# Substitutions in an antibody Fv against the SoxR HTH domain

The Fv covers a mixed surface on the MerR-type helix-turn-helix domain of SoxR, the redox-sensitive transcriptional activator of *Escherichia coli*. Its heavy chain lies over a partly hydrophobic helical patch and neighbouring loops, while its light chain reaches across loop and strand residues.

Target: LLTPGEVAKRSGVAVSALHFYESKGLITSIRNSGNQRRYKRDVLRYVAIIKIAQRIGIPLATIGEAFGV

Starting Fv: VH: EVQLLESGGGLVQPGGSLRLSCAASGFTISKKNMSWVRQAPGKGLEWVSSIFRLFDEIYYADSVKGRFTISRDNSKNTLYLQMNSLRAEDTAVYYCARLPGIYGPTEAGKAVWGQGTTVTVSS VL: QAVLTQPASLSASPGASASLTCTLRSGISVDYEHIYWYQQKPGSPPQYLLRYQSDYSKQQGSGVPSRFSGSKDASANAGILLISGLQSEDEADYYCMIHHGKVTVFGGGTKLTVL

A model of the two together, with the target as the first chain:
């Protein structure tokens, strides 16, 4: 599992963006016994897609539709 | 109201083919991740295949790879399962479904199952 | 080895509690999975009950009574569906499910009898 800091570093987004994406249903975390977020490695692919879509001006709601949520 | 209705089941001989249909209403099928799940008589649920909205990625259970093809026709708002080289063990009720949790958090209020269509593979 | 293993049957009395287990095979840690639970009555499609990952990440299905809850037994590598205050309508088949990568896996199911 990856920490939010590890995902943020590898994806080039802020940790706050990860929390925001999760709140919008675009990514999913695992919560450990201390309520800390951890991510499976496949989250890196989803964050990369979200980041690209946002750079070209696609709203998060539209990105959610593209993920089929 | 969101609904799924399967059709196309029937009796077929081993080695034969069938195409199942799943008509969606209340939502646009091309905008959702969709799955087929089957249940043999007296047995449990078995996932068969999913098609993901993102990039139209498709995955199959090992038991059906190479024989079954999932697809959809957006103009008809319909999901399909083409089943070839059918075997007796493919005998089941086939459900189409929107399963929770394929991406992101898992809004169960959006989970939908059809009523199923029965496929019988028998000599 | 099956990816998810459930006992085939379980009996419990009305008003009691039932604890239904879903054991993940070696190599898949229950700590890293969201466990989905379904109820199925004869002649009907399955109905989603709830998801449990941890006390910090869980969801009750729409209209599902609070007497249905999820937990985990990490030492057994198992998800648990707890049904308290059992009622006769809780007699059904119960399935666990996970998404493991891009594939979906169901357990074999448990038939719960309320006597």
């Amino acid at each position: 599992l990856l920490t939010p800091g590890e995902v943020a570093k590898r994806s080039g987004v802020a940790v706050s963006a990860l929390h925001f994406y999760e709140s919008k249903g675009l990514i999913t975390s695992i919560r450990n016994s201390g309520n800390q977020r951890r991510y499976k490695r496949d989250v890196l692919r989803y964050v990369a897609i979200i980041k690209i879509a946002q750079r070209i001006g696609i709203p998060l709601a539209t990105i959610g539709e593209a993920f089929g949520v | 109201e969101v609904q799924l209705l399967e059709s196309g089941g029937g009796l077929v001989q081993p080695g034969g083919s069938l195409r199942l249909s799943c008509a969606a209403s209340g939502f646009t099928i091309s905008k959702k991740n969709m799955s087929w799940v089957r249940q043999a008589p007296g047995k449990g649920l078995e996932w068969v295949s999913s098609i993901f909205r993102l990039f139209d990625e498709i995955y199959y259970a090992d038991s059906v790879k190479g024989r079954f093809t999932i697809s959809r026709d957006n103009s008809k708002n319909t999901l399909y399962l083409q089943m070839n080289s059918l075997r007796a063990e493919d005998t089941a009720v086939y459900y189409c479904a929107r399963l929770p949790g394929i991406y992101g958090p898992t809004e169960a209020g959006k989970a939908v199952w059809g009523q199923g269509t029965t496929v019988t593979v028998s000599s | 080895q099956a990816v998810l293993t459930q006992p085939a049957s379980l009996s419990a009395s009305p008003g009691a509690s039932a604890s239904l287990t879903c054991t993940l095979r070696s190599g898949i840690s229950v700590d890293y999975e969201h466990i989905y639970w379904y109820q199925q009555k004869p002649g009907s499609p399955p109905q989603y009950l709830l998801r449990y990952q941890s006390d910090y990440s869980k969801q009750q299905g729409s209209g599902v009574p609070s007497r249905f809850s999820g937990s985990k037994d990490a030492s057994a590598n198992a998800g648990i569906l707890l049904i308290s205050g059992l009622q006769s309508e809780d007699e059904a088949d119960y399935y666990c499910m996970i998404h493991h990568g891009k594939v979906t896996v169901f357990g074999g199911g448990t038939k719960l009898t309320v006597l």

All structures and rankings here are predictions, with no affinity measurements behind them. Binder residues carry H: or L: for the heavy or light chain, and target residues have no prefix. Numbering runs sequentially along each chain. Each design is compared with the parent sequence, meaning the best so far.

## Design 1: H:K31R, L:Y32Q, L:H99T

H:Lys31 grazes Glu65 and Gly68, L:Tyr32 rests on Leu1 with a backbone hydrogen bond to Lys40, and L:His99 skims Lys40.

The design ranks about the same and is set aside. H:Arg31 forms a salt bridge with Glu65, L:Gln32 keeps the tyrosine's contacts, and L:Thr99 has no lasting partner. The pose shifts, costing H:Asn33 and H:Leu54 their hydrogen bonds to the target backbone, which may cancel the gain.

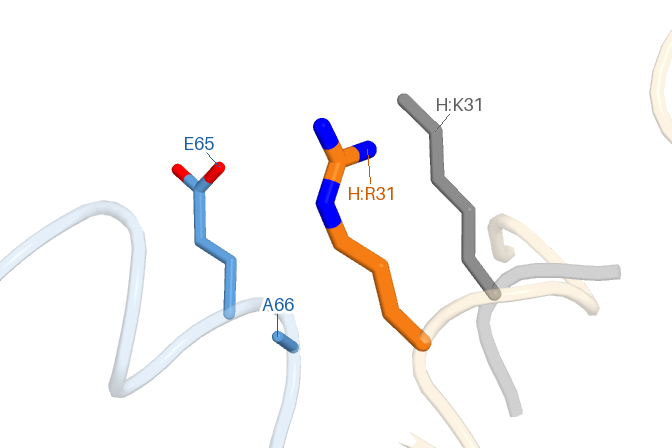
H:K31R beside Glu65 and Ala66, with the old side chain gray, the new one orange and target residues blue. Each close-up shows one of several predicted models, with close polar atoms joined by dashes; the text follows the consensus of the predictions, so the two can differ.

## Design 2: H:R53V, H:Y103H

H:Arg53 lies across Ala66, Phe67 and Gly68, while H:Tyr103 sits against Tyr46 and Phe67.

This pair ranks far better and becomes the parent sequence. H:Val53 still covers Ala66 and Gly68. H:His103 keeps the aromatic contacts, reaches Val69 and hydrogen-bonds to the Leu26 backbone. Elsewhere, H:Lys31 pairs with Glu65 and H:Leu54 meets Tyr46. Smaller side chains plausibly let the heavy chain settle closer, though neither substitution can be credited alone.

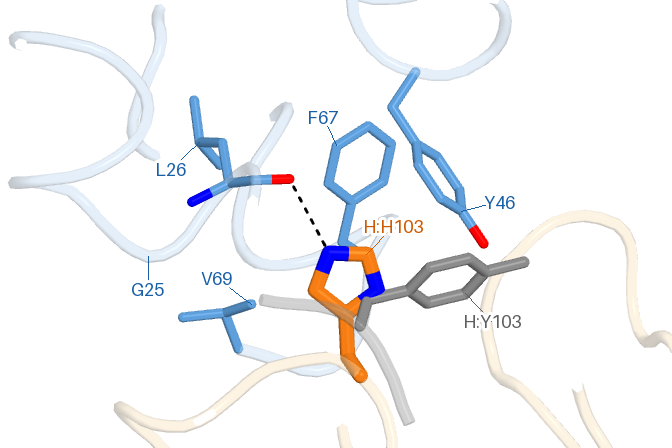
H:Y103H among Leu26, Tyr46, Phe67 and Val69.

## Design 3: L:Q53E, L:Y56S

In CDR-L2, L:Gln53 touches Ile30 and hydrogen-bonds to the Arg31 backbone, and L:Tyr56 lies against Arg31 and Asn35.

The result ranks far worse and is dropped. No reliable pose emerges, so contacts cannot explain it. One possibility is that glutamate, lacking glutamine's amide donor, cannot satisfy a backbone carbonyl.

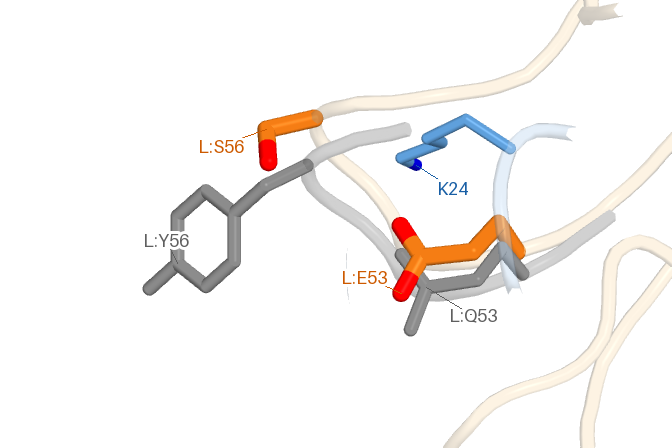
L:Q53E and L:Y56S near Lys24, with the old binder superimposed on the new pose.

## Design 4: H:T106Q, L:Y56H

H:Thr106 in CDR-H3 contacts Gly25, and L:Tyr56 covers the strand residues Arg31 and Asn35.

The ranking is essentially unchanged, so the parent sequence stays. H:Gln106 has no steady partner, while L:His56 preserves the tyrosine's contacts and neighbouring light-chain serines engage Arg31. Neither original side chain appears indispensable.

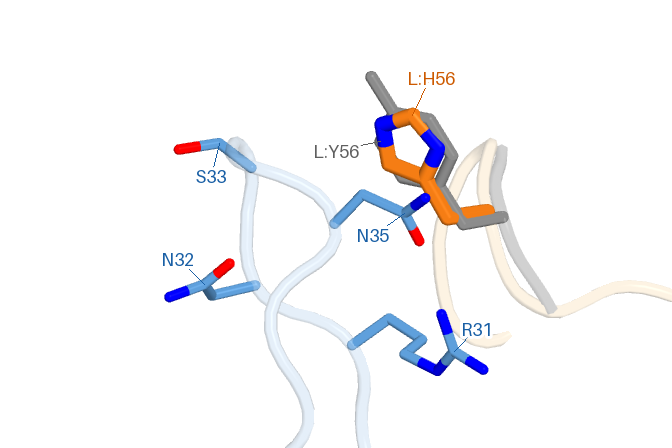
L:Y56H beside Arg31 and Asn35.

## Design 5: H:G104Y, L:E33Y, L:Y56W

H:Gly104 brushes Thr28, L:Glu33 forms a salt bridge with Lys40, and L:Tyr56 leans on Arg31 and Asn35.

Together these rank worse and are discarded. L:Trp56 keeps the same partners, but L:Tyr33 gives up the salt bridge. H:Tyr104 contacts Leu26, Ile27 and Tyr46, while H:His103 loses its hold on Leu26, Tyr46 and Phe67. Competition between these adjacent rings and the missing charge pair could both contribute.

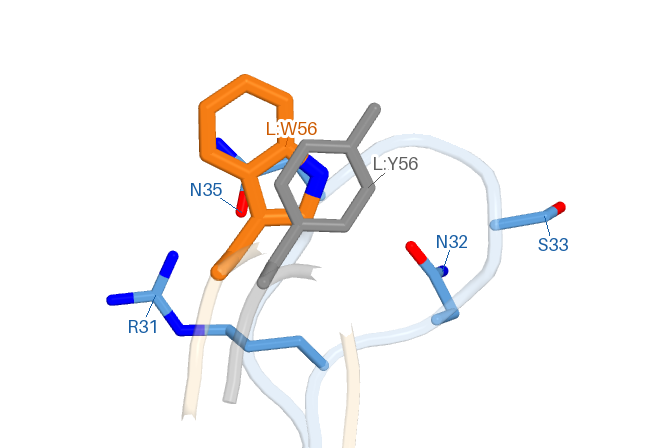
L:Y56W beside Arg31 and Asn35.

## Design 6: H:I102E, L:Y32D, L:Y56S

H:Ile102 has no stable target contact. L:Tyr32 meets Leu1 and Lys40, and L:Tyr56 meets Arg31 and Asn35.

This design ranks slightly better, and all three substitutions carry forward. H:Glu102 remains unengaged, L:Asp32 retains the old contacts, and L:Ser56 touches Arg31 while hydrogen-bonding to Asn35. That bond may help offset H:His103 letting go of Leu26 and Val69. Since serine is tolerated here, L:Q53E becomes the likelier culprit in design 3.

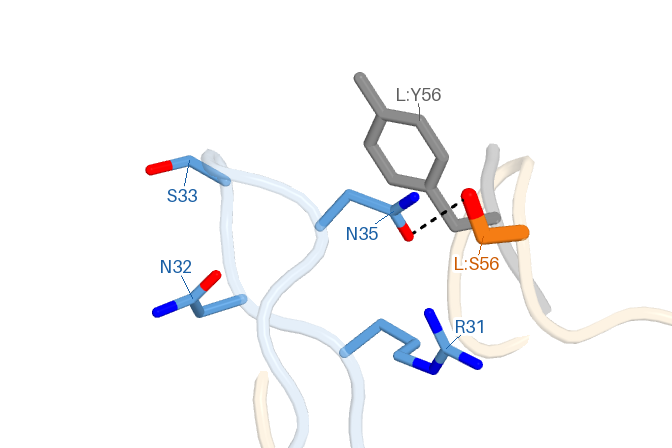
L:Y56S beside Arg31 and Asn35.

## Design 7: H:G104N, H:P105A

In the current parent sequence, the H:Gly104 backbone hydrogen-bonds to Thr28, and H:Pro105 rests on Leu26.

The pair ranks better and is adopted. H:Asn104 hydrogen-bonds to Thr28 and the Gly25 backbone, and the H:Ala105 backbone also bonds to Thr28. Asparagine offers both donor and acceptor, and replacing proline frees a backbone NH, so together they probably suit this loop's exposed polar groups.

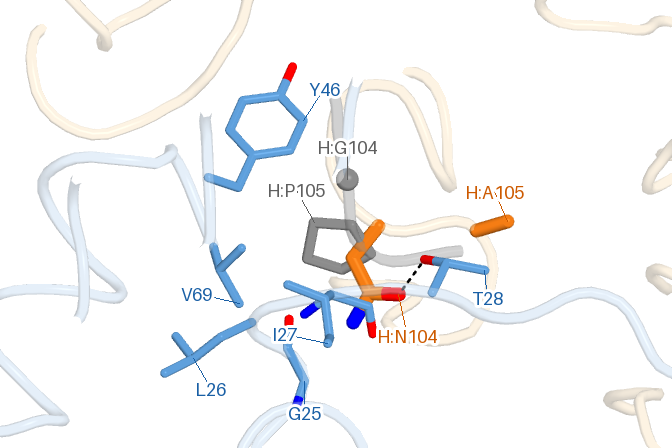
H:G104N and H:P105A alongside Gly25, Leu26 and Thr28.

## Design 8: H:H103F, H:E107Q

H:His103 once again bonds to the Leu26 backbone while touching Tyr46, Phe67 and Val69. H:Glu107 also touches Val69.

The design ranks worse and is not kept. H:Phe103 contacts only Asp42 and Tyr46, and its ring cannot supply histidine's hydrogen bond. That loss seems to outweigh new bonds from H:Gln107 to the Gly68 and Val69 backbones and a salt bridge between H:Glu102 and Lys40.

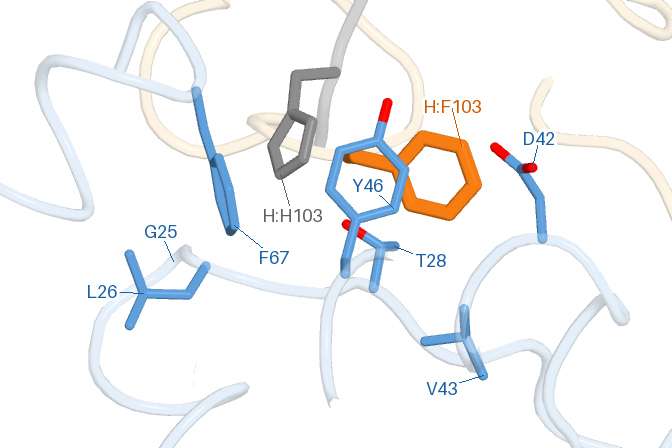
H:H103F with Leu26, Asp42, Tyr46 and Phe67.

## Design 9: H:F55Y, H:H103W, H:E107V

H:Phe55 covers Arg45 and Ile49, H:His103 links Leu26 to the aromatic patch, and H:Glu107 meets Val69.

Ranking worse, this combination leaves the parent sequence in place. H:Trp103 keeps the Leu26 bond and adds contacts, but H:Tyr55 loses Ile49, H:Val107 disengages, and L:His34 releases Thr28 and Ser29. The bulky indole may gain its contacts at its neighbours' expense, although its effect is not isolated.

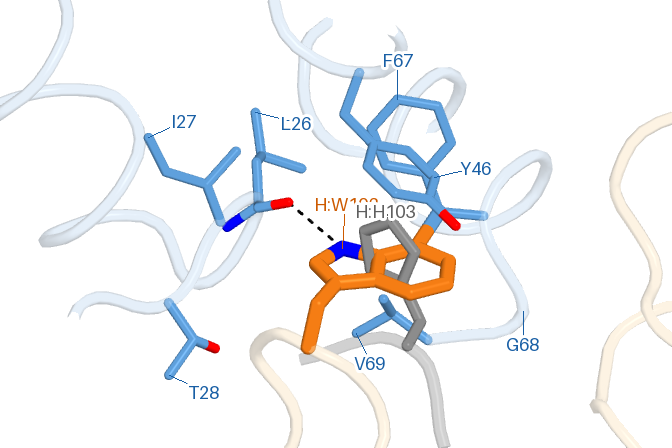
H:H103W with Leu26, Thr28, Tyr46 and Phe67.

## Design 10: H:V53R, H:T106A, L:K102N

H:Val53 sits on Ala66 and Gly68, H:Thr106 grazes Thr28, and L:Lys102 lies near Arg45, another positive charge.

This one ranks far worse and is rejected. L:Asn102 removes the like-charge pairing, H:Ala106 gains loop contacts, and H:Arg53 regains Phe67. However, H:Lys31 loses Glu65 and H:Asn33 loses its bond to the Phe67 backbone. Read alongside design 2, this suggests that arginine at H:53 hinders the seating of CDR-H1.

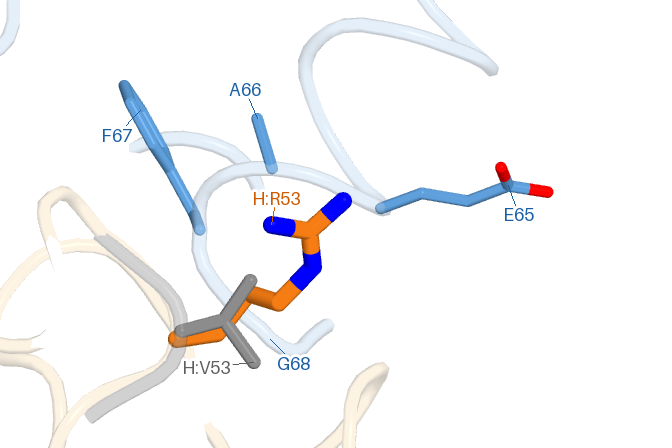
H:V53R facing Glu65, Ala66, Phe67 and Gly68.

## Design 11: H:V53Y, H:H103L, L:H34Q

H:Val53 contacts Ala66 and Gly68, and H:His103 engages Leu26, Tyr46, Phe67 and Val69. L:His34 lies on Thr28 and Ile30 and bonds to the Ser29 backbone.

The trio ranks far worse and goes no further. Without a dependable pose, the cause stays open. Extra bulk at H:53 and the removal of both histidine rings are plausible contributors.

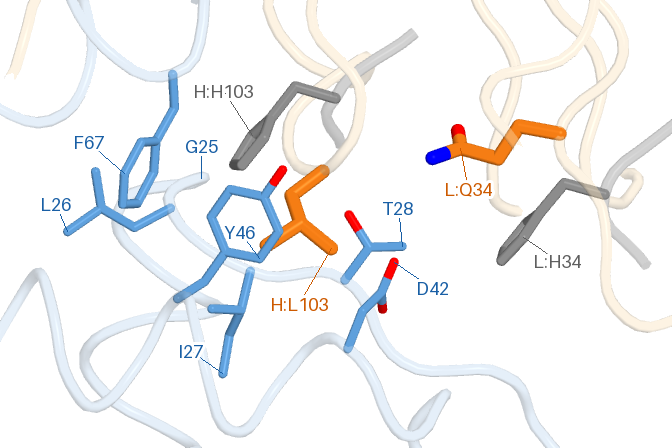
H:H103L and L:H34Q with Leu26, Thr28, Tyr46 and Phe67.

## Design 12: H:H103N, L:H99G

H:His103 combines its Leu26 hydrogen bond with ring packing, whereas L:His99 only skims Lys40.

The design probably ranks worse, so the parent sequence stands. L:Gly99 remains marginal. H:Asn103 keeps Tyr46 and bonds to Thr28 through its backbone, but lacks the Leu26, Phe67 and Val69 contacts. Polarity alone may be insufficient at this position.

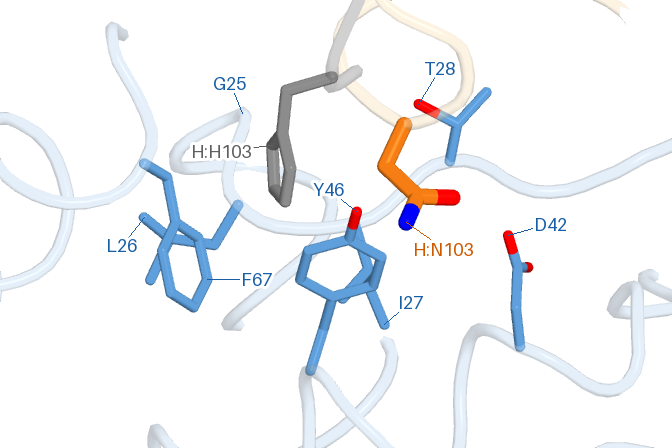
H:H103N with Leu26, Thr28, Tyr46 and Phe67.

## Design 13: H:E57A, H:N104L, L:H34Y

H:Glu57 forms a salt bridge with Arg45, H:Asn104 bonds to Gly25 and Thr28, and L:His34 bonds to Ser29 while touching Thr28 and Ile30.

These substitutions rank far worse and are abandoned. The complex cannot be placed with confidence. Alanine and leucine cannot reproduce the polar side-chain interactions they replace, which is a reasonable but unconfirmed explanation.

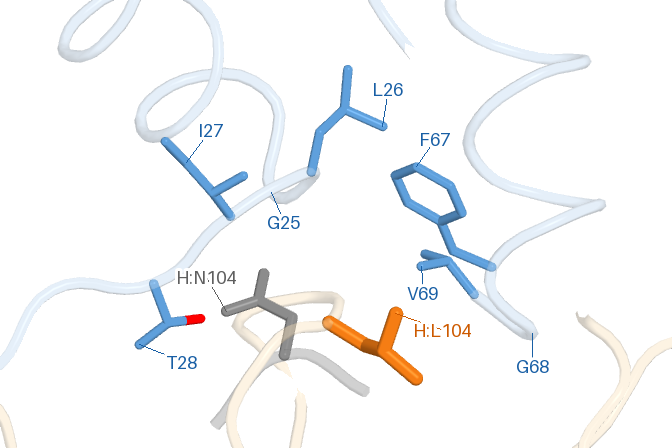
H:N104L near Gly25, Leu26 and Thr28.

## Design 14: H:T106H, L:S56N

H:Thr106 has only a glancing contact with Thr28. L:Ser56 touches Arg31 and bonds to Asn35.

The pair probably ranks worse and is left behind. H:His106 reaches Gly25 and L:Asn56 keeps the Asn35 bond, so the local contacts offer little explanation. Any penalty may come from CDR-H1, where H:Lys31 loses Glu65 and H:Asn33 loses its Phe67 bond.

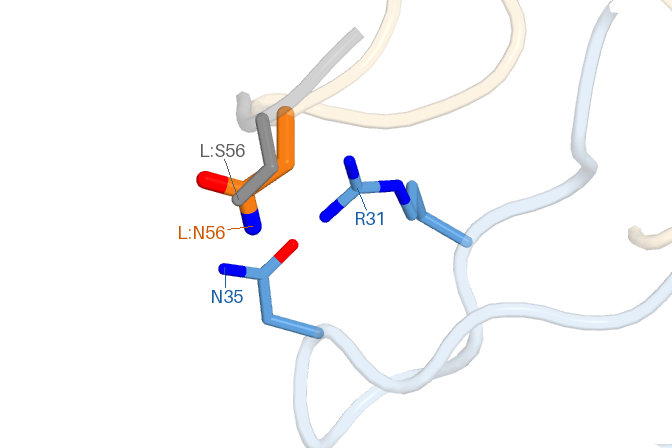
L:S56N beside Arg31 and Asn35.

## Design 15: H:L54V, L:D32M

H:Leu54 nestles among Tyr46, Ile49 and Phe67, with a backbone-to-backbone hydrogen bond to Ala66. L:Asp32 touches Leu1, and its backbone bonds to Lys40.

The design ranks far worse, and neither substitution survives. H:Val54 keeps Ile49 and Phe67 but loses Tyr46 and the Ala66 bond, while L:Met32 retains only Leu1. Shorter, beta-branched valine likely fills the hydrophobic patch poorly, though the light-chain loss may also matter.

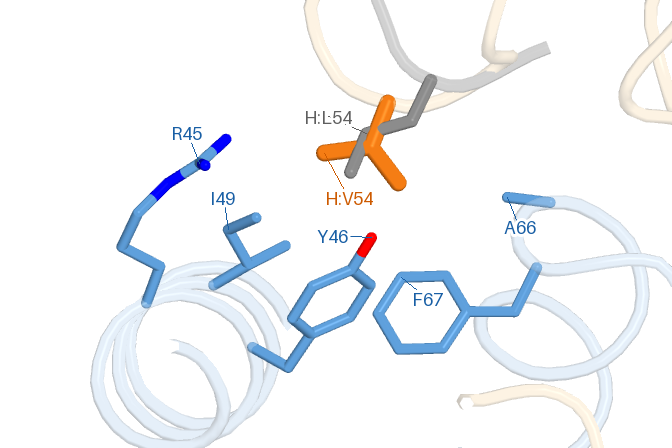
H:L54V among Tyr46, Ile49, Ala66 and Phe67.

## Design 16: H:E57D, H:N104S

H:Glu57 pairs with Arg45, and H:Asn104 spans Gly25 and Thr28 with hydrogen bonds.

Although conservative, these substitutions rank far worse and are dropped. H:Asp57 keeps the salt bridge. H:Ser104 keeps Gly25 and touches Val69 but loses Thr28, and L:His34 loses its Ser29 bond. The shorter side chains may pull the loops out of position, although the contacts only partly explain so large a fall.

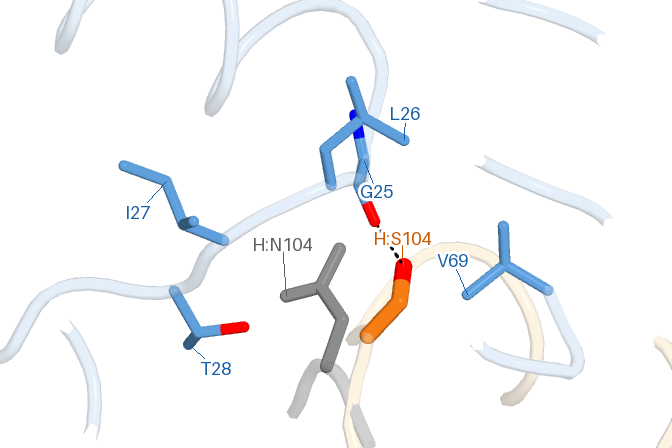
H:N104S near Gly25, Thr28 and Val69.

## Design 17: H:E107Q, H:G109K

H:Glu107 rests against Val69, and H:Gly109 has no persistent target contact.

This design probably ranks worse and is not adopted. H:Gln107 still meets Val69, H:Lys109 finds no partner, and H:Glu102 gains a salt bridge with Lys40. These contacts do not explain a decline, though altered loop charge or flexibility might.

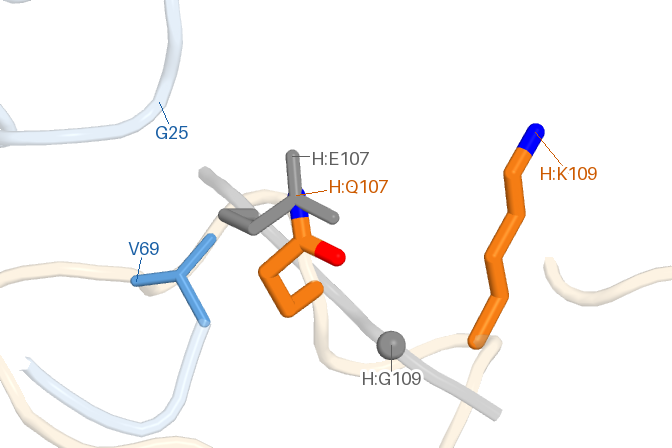
H:E107Q and H:G109K with Gly25 and Val69.

## The resulting Fv and what SoxR wants

Design 7 is the best overall and ranks far better than the start. It carries H:R53V, H:I102E, H:Y103H, H:G104N, H:P105A, L:Y32D and L:Y56S, and its interface is predicted with moderate confidence.

Final Fv: VH: EVQLLESGGGLVQPGGSLRLSCAASGFTISKKNMSWVRQAPGKGLEWVSSIFVLFDEIYYADSVKGRFTISRDNSKNTLYLQMNSLRAEDTAVYYCARLPGEHNATEAGKAVWGQGTTVTVSS VL: QAVLTQPASLSASPGASASLTCTLRSGISVDDEHIYWYQQKPGSPPQYLLRYQSDSSKQQGSGVPSRFSGSKDASANAGILLISGLQSEDEADYYCMIHHGKVTVFGGGTKLTVL

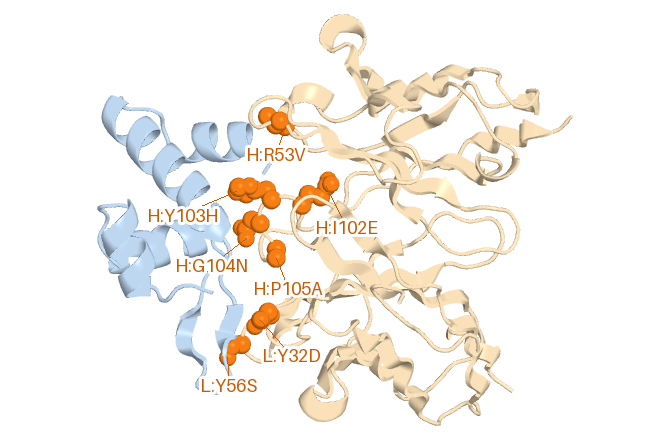
The final complex, with the target pale blue, the binder pale orange and side chains that differ from the start as orange spheres.

Because the substitutions come in groups, preferences at single positions are inferences. On the helical patch, the predictions favor compact valine at H:53, leucine at H:54 reaching Tyr46, Ile49 and Phe67, and phenylalanine at H:55 over Ile49. Salt bridges complete the modelled interface: H:Lys31 with Glu65, H:Glu57 with Arg45, and L:Glu33 with Lys40.

Along the target's loop and strands, the predictions favor well-sized hydrogen-bonding groups. H:His103 joins aromatic packing to a bond with the Leu26 backbone, H:Asn104 spans Gly25 and Thr28, and H:Ala105 offers its backbone to Thr28. L:His34 and L:Gln53 continue the pattern at Ser29 and Arg31, while L:56 tolerates serine, histidine or tyrosine.

For predicted binding, avoid bulk at H:53, large hydrophobic residues at H:104, an acid at L:53, and replacing H:His103. Be wary of shortening H:54, H:57 or H:104, and check that a new local contact does not cost CDR-H1 or L:His34 its hold on the target.